User: What is the target?

Expert: It is a bacterial PIN family protein, the putative toxin of a toxin-antitoxin system.

User: The target sequence is: MKKKLKKQGNSKIVKVVIDTNVLVSGLLTPNGNSAKIISLLLNEKIKILYDNRILEEYKEVLSRDRFGFNYEYIDALIEFIKQDGIFILAEPIADRIKDENDKKFLEVARSGDAKYLITGNKAHFPEEKIIVNPTGFLESL

The starting antibody Fv is: VH: QVQLVQSGAEVKKPGSSVKVSCKASGYTSTNYSINWVRQAPGQGLEWMGRVDLEDGKTDYAEKFKKRVTITADKSTSTAYMELSSLRSEDTAVYYCARQRKTLRGLQYWGQGTLVTVSS VL: EIVLTQSPDFQSVTPKEKVTITCSANSALSFLYWYQQKPDQSPKLWVHGLNILNSGVPSRFSGSGSGTDFTLTINSLEAEDAATYYCHHSSSTTSTFGGGTKVEIK

This is the structural model for those sequences.
Amino acid sequence: MKKKLKKQGNSKIVKVVIDTNVLVSGLLTPNGNSAKIISLLLNEKIKILYDNRILEEYKEVLSRDRFGFNYEYIDALIEFIKQDGIFILAEPIADRIKDENDKKFLEVARSGDAKYLITGNKAHFPEEKIIVNPTGFLESL
Amino acid sequence: QVQLVQSGAEVKKPGSSVKVSCKASGYTSTNYSINWVRQAPGQGLEWMGRVDLEDGKTDYAEKFKKRVTITADKSTSTAYMELSSLRSEDTAVYYCARQRKTLRGLQYWGQGTLVTVSS
Amino acid sequence: EIVLTQSPDFQSVTPKEKVTITCSANSALSFLYWYQQKPDQSPKLWVHGLNILNSGVPSRFSGSGSGTDFTLTINSLEAEDAATYYCHHSSSTTSTFGGGTKVEIK
């Protein structure tokens, strides 16, 4: 999916799918590139696409004790995504990918016409121009 | 881009009222609240209250509850703050600020409106 | 009601030195926000929730703390960091600010 951004100033917000590892990295490293992406999301500069499978993974992973994240903050972040993001009824894909649990991100990205799927592990996905790491996404802005 | 533009500075007499407007523009939804925060000269930030743009629900600081009325017109994305029975200590810059529903940070601020209550 | 107490009220600091600003709450908070305000300007959201720096905030800033005690740190003060910093908490019905900490270059 290769839609160009409109050049008419503030008329269109970039739609993205965000892999869970980007949220983890952003909360662990508050001055890193993944944290900048979280800040863009919280400032409504980008729109996150999701489905229930993605939200459940976010909740499960971000709540793991080893990360030590504040549970109420994680709940608030998930609720923000539900309220500000775009829910997608995703179509199954036939693509083979390294980790089948990651299919949901690509399914939502394709079905929702996402500009980018942002992931820390590009190797887990097919080679496609929409698949970018946090640094690549920020450079595309 | 999101902008909050407030009405211009006002000079008022004690005992009168003032109504300040705050218009949101740019890419926004109505899924937010507009907060009113004032700052007297040389002083800190003081929260007055807020209005939810979607349903019109208001919350007021106890200090201002009897004198402040905050309203919204979602068709124009404009919030209003009216402060009555003005006194000299109400001289301040009045800010509006946009608040996310869940994470409650004040992410965008208006330019501020100076209200001077002359004695 | 939630009361936020900032310390110190004022700090004059040599460039490149560390600045520490504290915010203490009268009851435990799940998260707290920080704002920077320069003279004659509107406040700017500086730190989201616990520790996410807002867009454009230099990496020399960090937020920390939990429960009742929160800290904003500037690890090497730059001239452009001279400002007043406010902590902030908001609940479903109320909102409150700390009293502010003015930071100046010595």

Where does it sit?

Expert: On a mostly helical surface, where a hydrophobic patch of L42, Y73, A76, L77 and F80 is bordered by polar residues such as S39, N43, E44, E72 and Q83. Target residues have no prefix, while H: and L: mark the antibody's heavy and light chains, each numbered sequentially. Nothing here is measured: the structures are computed, and each change in binding reflects how a structure prediction model rates that mutant's interface.

User: What do H:R98Y, H:L103A and L:S55K do together?

Expert: In CDR-H3, H:R98 forms a salt bridge with E44 and H:L103 lies on the hydrophobic patch. L:S55, in CDR-L2, hydrogen-bonds to S39. Predicted affinity falls sharply, and the model cannot place the mutant reliably. Losing both a charge pair and hydrophobic bulk may be responsible, but the swaps cannot be separated.

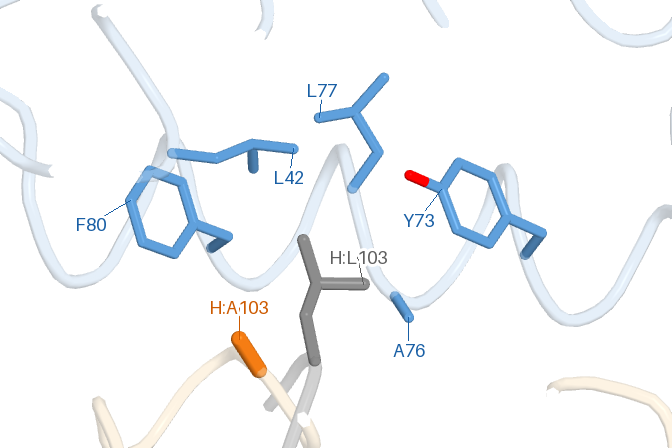
H:L103A, overlaid on the earlier pose beside L42, Y73, A76, L77 and F80, with the old side chain gray, the new one orange and target residues blue. These views use one predicted model apiece and draw its polar contacts as dashes; the description keeps to bonds found in a majority of the models.

User: And H:R98N alone?

Expert: This replaces the arginine paired with E44, and predicted affinity falls. Asparagine makes no lasting contact and the pose shifts: H:R104 takes over E44, while H:L103 loses Y73 and F80. The charge at H:98 probably helps hold the loop in register.

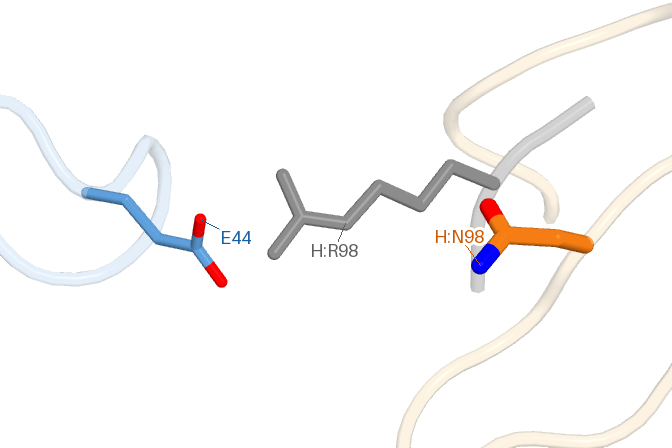
H:R98N beside target E44.

User: What about L:S30Y?

Expert: This CDR-L1 serine hydrogen-bonds to E72 and, through its backbone, to N70. The mutant's predicted affinity is lower. Tyrosine rests against both residues but bonds to neither, suggesting that this polar edge suits a small hydrogen-bonding group.

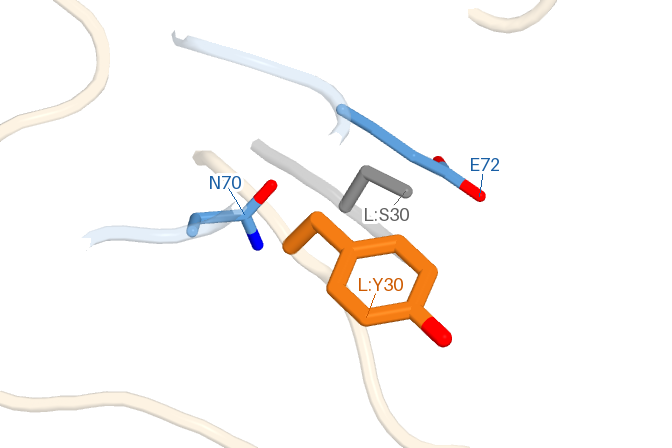
L:S30Y with target N70 and E72.

User: How does H:R98K compare?

Expert: Again the swap replaces E44's partner. Predicted affinity is essentially unchanged, so the starting design remains the best design so far. Lysine keeps the salt bridge; set beside asparagine, it suggests that a long, positive side chain is what counts.

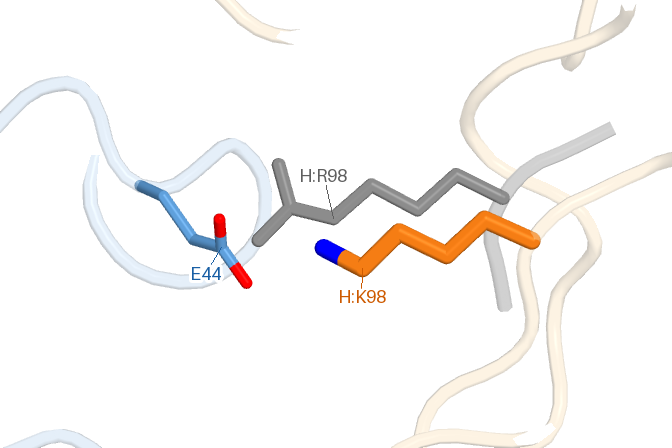
H:R98K beside target E44.

User: What happens with H:Y27I and H:Y108G?

Expert: H:Y27, in CDR-H1, only grazes N10 and I13, while H:Y108, in CDR-H3, hydrogen-bonds to the N43 backbone. Predicted affinity holds level, and neither swap is kept. Isoleucine brushes E44 and glycine loses the bond, which seems dispensable here, perhaps because L:S55 now leans on N43.

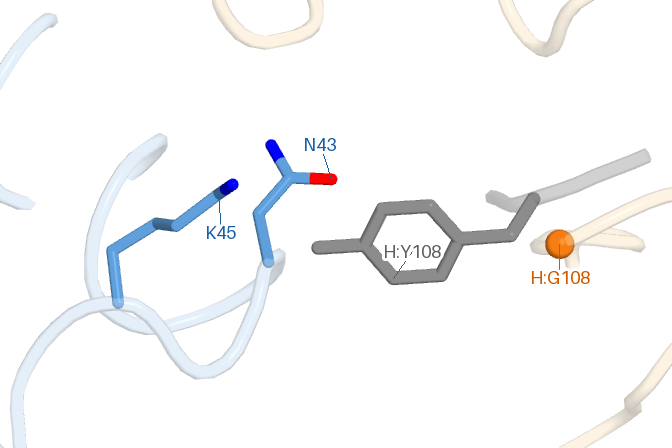
H:Y108G near target N43 and K45.

User: And L:L29I with L:T94P?

Expert: These residues, in CDR-L1 and CDR-L3, have no stable contact with the target. Predicted affinity stays about the same, and the pair is dropped. The replacements make no stable contact either, and gains and losses elsewhere appear to cancel.

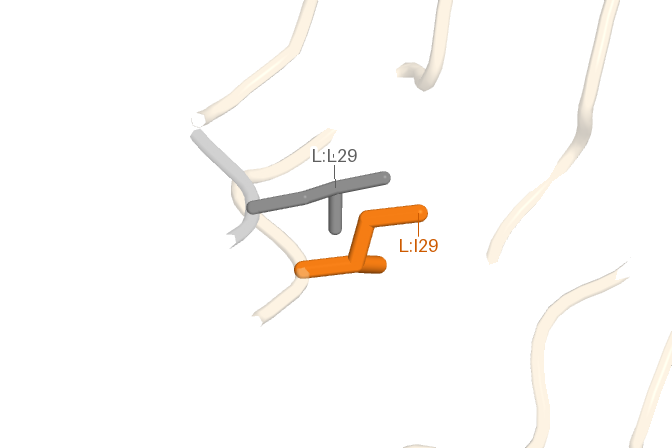
L:L29I, with no target residue close enough to draw.

User: What do H:N31R, H:Q99E and L:S91G do?

Expert: H:N31, in CDR-H1, just reaches Q83; H:Q99 in CDR-H3 and L:S91 in CDR-L3 make no persistent contact. Predicted affinity rises, making this the best design so far, and all three swaps carry forward. Arginine lies against Q83 and hydrogen-bonds to its backbone, while the other two stay clear of the target. The longer reach is a plausible cause, though no swap is tested alone.

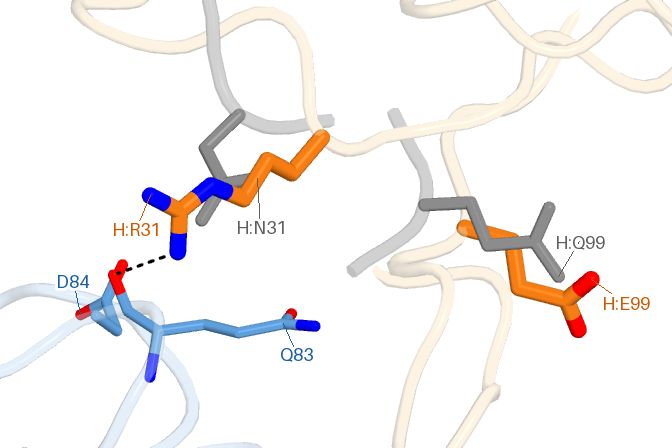
H:N31R and H:Q99E near target Q83 and D84.

User: On that design, what about H:T102Q, H:L103W and L:S30D?

Expert: H:T102 in CDR-H3 touches E79 and F80, H:L103 covers Y73, A76, L77 and F80, and L:S30 hydrogen-bonds to E72. There is a steep fall in predicted affinity. Glutamine keeps E79 and tryptophan picks up L42, but both lose F80, and aspartate puts a negative charge next to E72. Poorer packing and repulsion could each contribute.

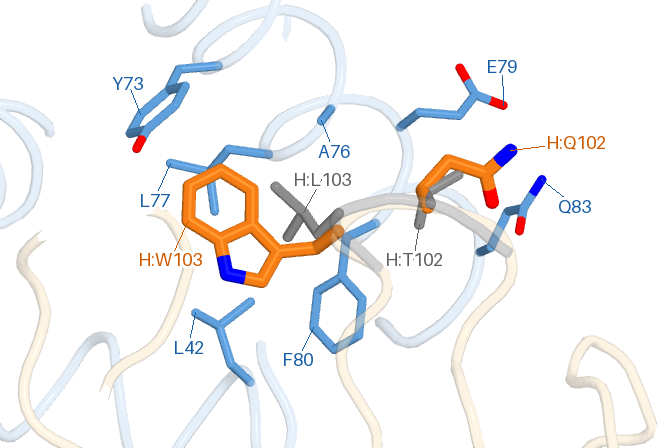
H:L103W and H:T102Q with target L42, Y73, A76, L77, E79, F80 and Q83.

User: And H:Y32I, H:Y108G and L:Y33P?

Expert: H:Y32 in CDR-H1 hydrogen-bonds to E44, H:Y108 bonds to the N43 backbone, and L:Y33 in CDR-L1 skims Y73. Predicted affinity falls, and none of the replacements keeps a contact. Since H:Y108G was tolerated earlier, suspicion leans toward the lost E44 bond or a proline distorting CDR-L1, although the background differs.

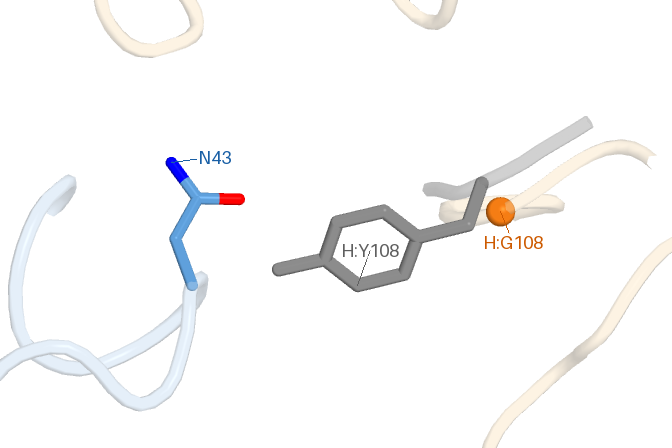
H:Y108G beside target N43.

User: What does H:Q107N do?

Expert: This CDR-H3 glutamine hydrogen-bonds to N43 and the L42 backbone. Shortening it raises predicted affinity, and the mutant becomes the best design so far. Asparagine keeps only the N43 bond, while L:N54 gains one to S39. The shorter chain may let CDR-L2 settle better, but the contacts do not clearly explain the gain.

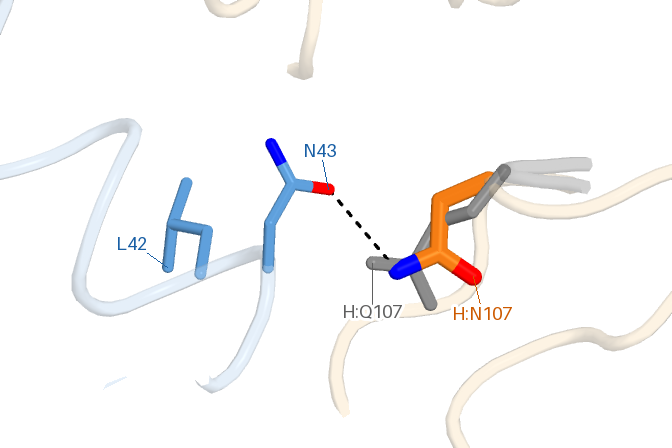
H:Q107N with target L42 and N43.

User: What about L:L29Y and L:F31R?

Expert: In CDR-L1, L:L29 has a glancing contact with N70, and L:F31 sits against E72, Y73 and A76. Predicted affinity drops a long way. Tyrosine makes no stable contact; arginine forms a salt bridge with E72 and keeps Y73 but loses A76, and H:L103 slips off L42. An exposed charge pair may be a poor trade for aromatic packing, though the tyrosine could also disturb the loop.

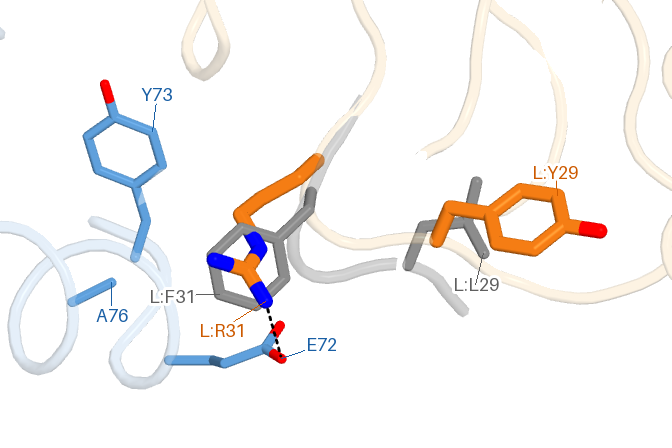
L:F31R and L:L29Y near target E72, Y73 and A76.

User: And H:T102F with H:G105E?

Expert: H:T102 now touches E79 and hydrogen-bonds to the A76 backbone, while H:G105, also in CDR-H3, has no regular contact. Predicted affinity goes up, and both swaps join the best design so far. Phenylalanine spreads across A76, E79 and Q83, and glutamate only brushes L42. H:R100 gains a salt bridge with E44 and framework residue L:H48 bonds to S39, though H:N107 loses its N43 bond. The ring's broader coverage probably helps, but the credit belongs to the pair.

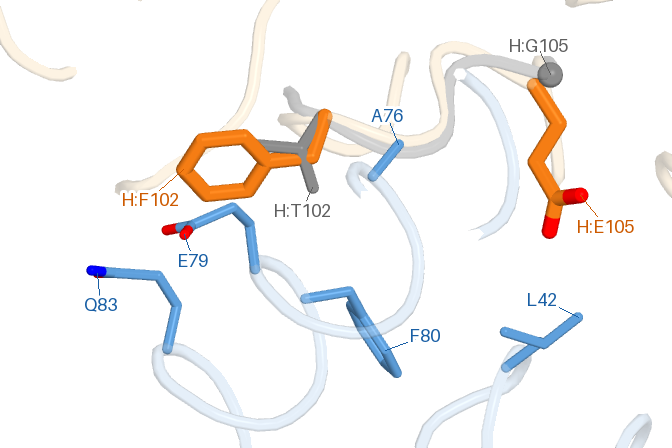
H:T102F and H:G105E with target L42, A76, E79, F80 and Q83.

User: How do H:L103F, H:Y108F and L:S55D fare?

Expert: H:L103 covers Y73, A76, L77 and F80, H:Y108 bonds to the N43 backbone, and L:S55 bonds to S39. Predicted affinity declines. H:F103 adds L42, and aspartate keeps S39 while gaining an N43 hydrogen bond and a K45 salt bridge. However, H:F108 loses its contact, and L:L53 loses a backbone hydrogen bond with P30. The new contacts may come at the cost of how CDR-L2 sits; the cause is unclear.

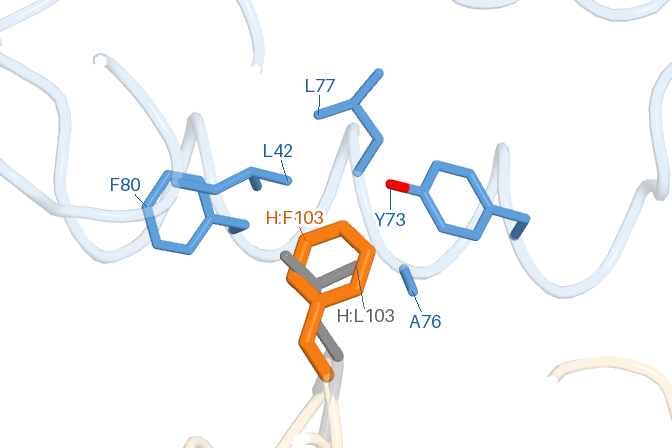
H:L103F against target L42, Y73, A76, L77 and F80.

User: What about H:Y108S and L:L50I?

Expert: H:Y108 has its N43 backbone bond, and L:L50 in CDR-L2 rests on Y73. The pair lowers predicted affinity. Neither replacement holds a contact, L:I52 leaves A35, and L:L53 loses N31 and its bond with P30. Isoleucine branches close to the backbone and may unsettle this loop, although the serine could share the blame.

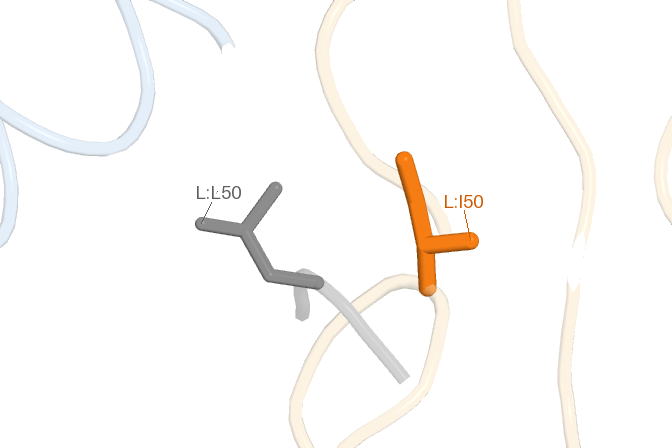
L:L50I, with the old binder overlaid on the new pose and no target residue close enough to draw.

User: And H:L103D with L:G49F?

Expert: H:L103 sits on the hydrophobic patch, and L:G49 in CDR-L2 makes only faint contact with Y73. Predicted affinity falls heavily. Aspartate retains just a trace of contact with L42, while the new phenylalanine moves onto L42, Y73 and A76, and L:S30 loses a bond to N70. A charge is probably unwelcome on this nonpolar surface, and the ring may also crowd it.

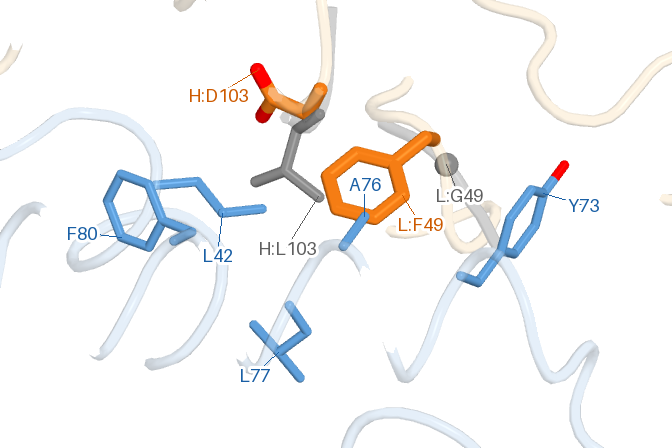
H:L103D and L:G49F with target L42, Y73, A76, L77 and F80.

User: Which design is best overall?

Expert: The one carrying H:N31R, H:Q99E, H:T102F, H:G105E, H:Q107N and L:S91G. Its predicted affinity is far above the starting design's, and its interface is modelled with confidence.

Its sequence is: VH: QVQLVQSGAEVKKPGSSVKVSCKASGYTSTRYSINWVRQAPGQGLEWMGRVDLEDGKTDYAEKFKKRVTITADKSTSTAYMELSSLRSEDTAVYYCARERKFLRELNYWGQGTLVTVSS VL: EIVLTQSPDFQSVTPKEKVTITCSANSALSFLYWYQQKPDQSPKLWVHGLNILNSGVPSRFSGSGSGTDFTLTINSLEAEDAATYYCHHSGSTTSTFGGGTKVEIK

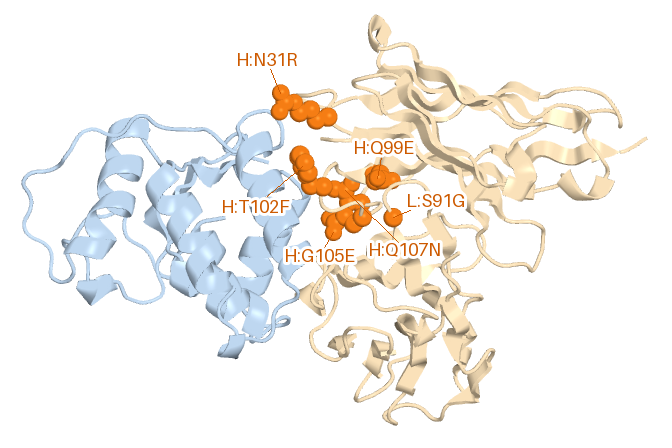
The whole final complex, with the target pale blue, the binder pale orange and side chains that differ from the start as orange spheres.

User: So what does this target want from a binder?

Expert: The predictions favor nonpolar cover for the central patch: leucine at H:103 over Y73, A76, L77 and F80, with phenylalanines at L:31 and H:102 alongside. Every mutant replacing H:L103 loses predicted affinity, though each carries other swaps too.

At the rim, they favor a long, positive side chain at H:98 for E44, supported by H:R100, which also lies on L42 and F80. They favor a small hydrogen-bonding residue at L:30 for E72, asparagine over glutamine at H:107 and, less certainly, arginine at H:31 for Q83. CDR-L2 appears best left intact, with L:L50 on Y73, L:L53 bonded to P30, and L:N54 and L:S55 bonded to S39.

They argue against removing the charge at H:98, putting bulk or an acid at L:30, and placing charges on the hydrophobic patch. A new salt bridge is not enough to raise predicted affinity when the surrounding fit suffers.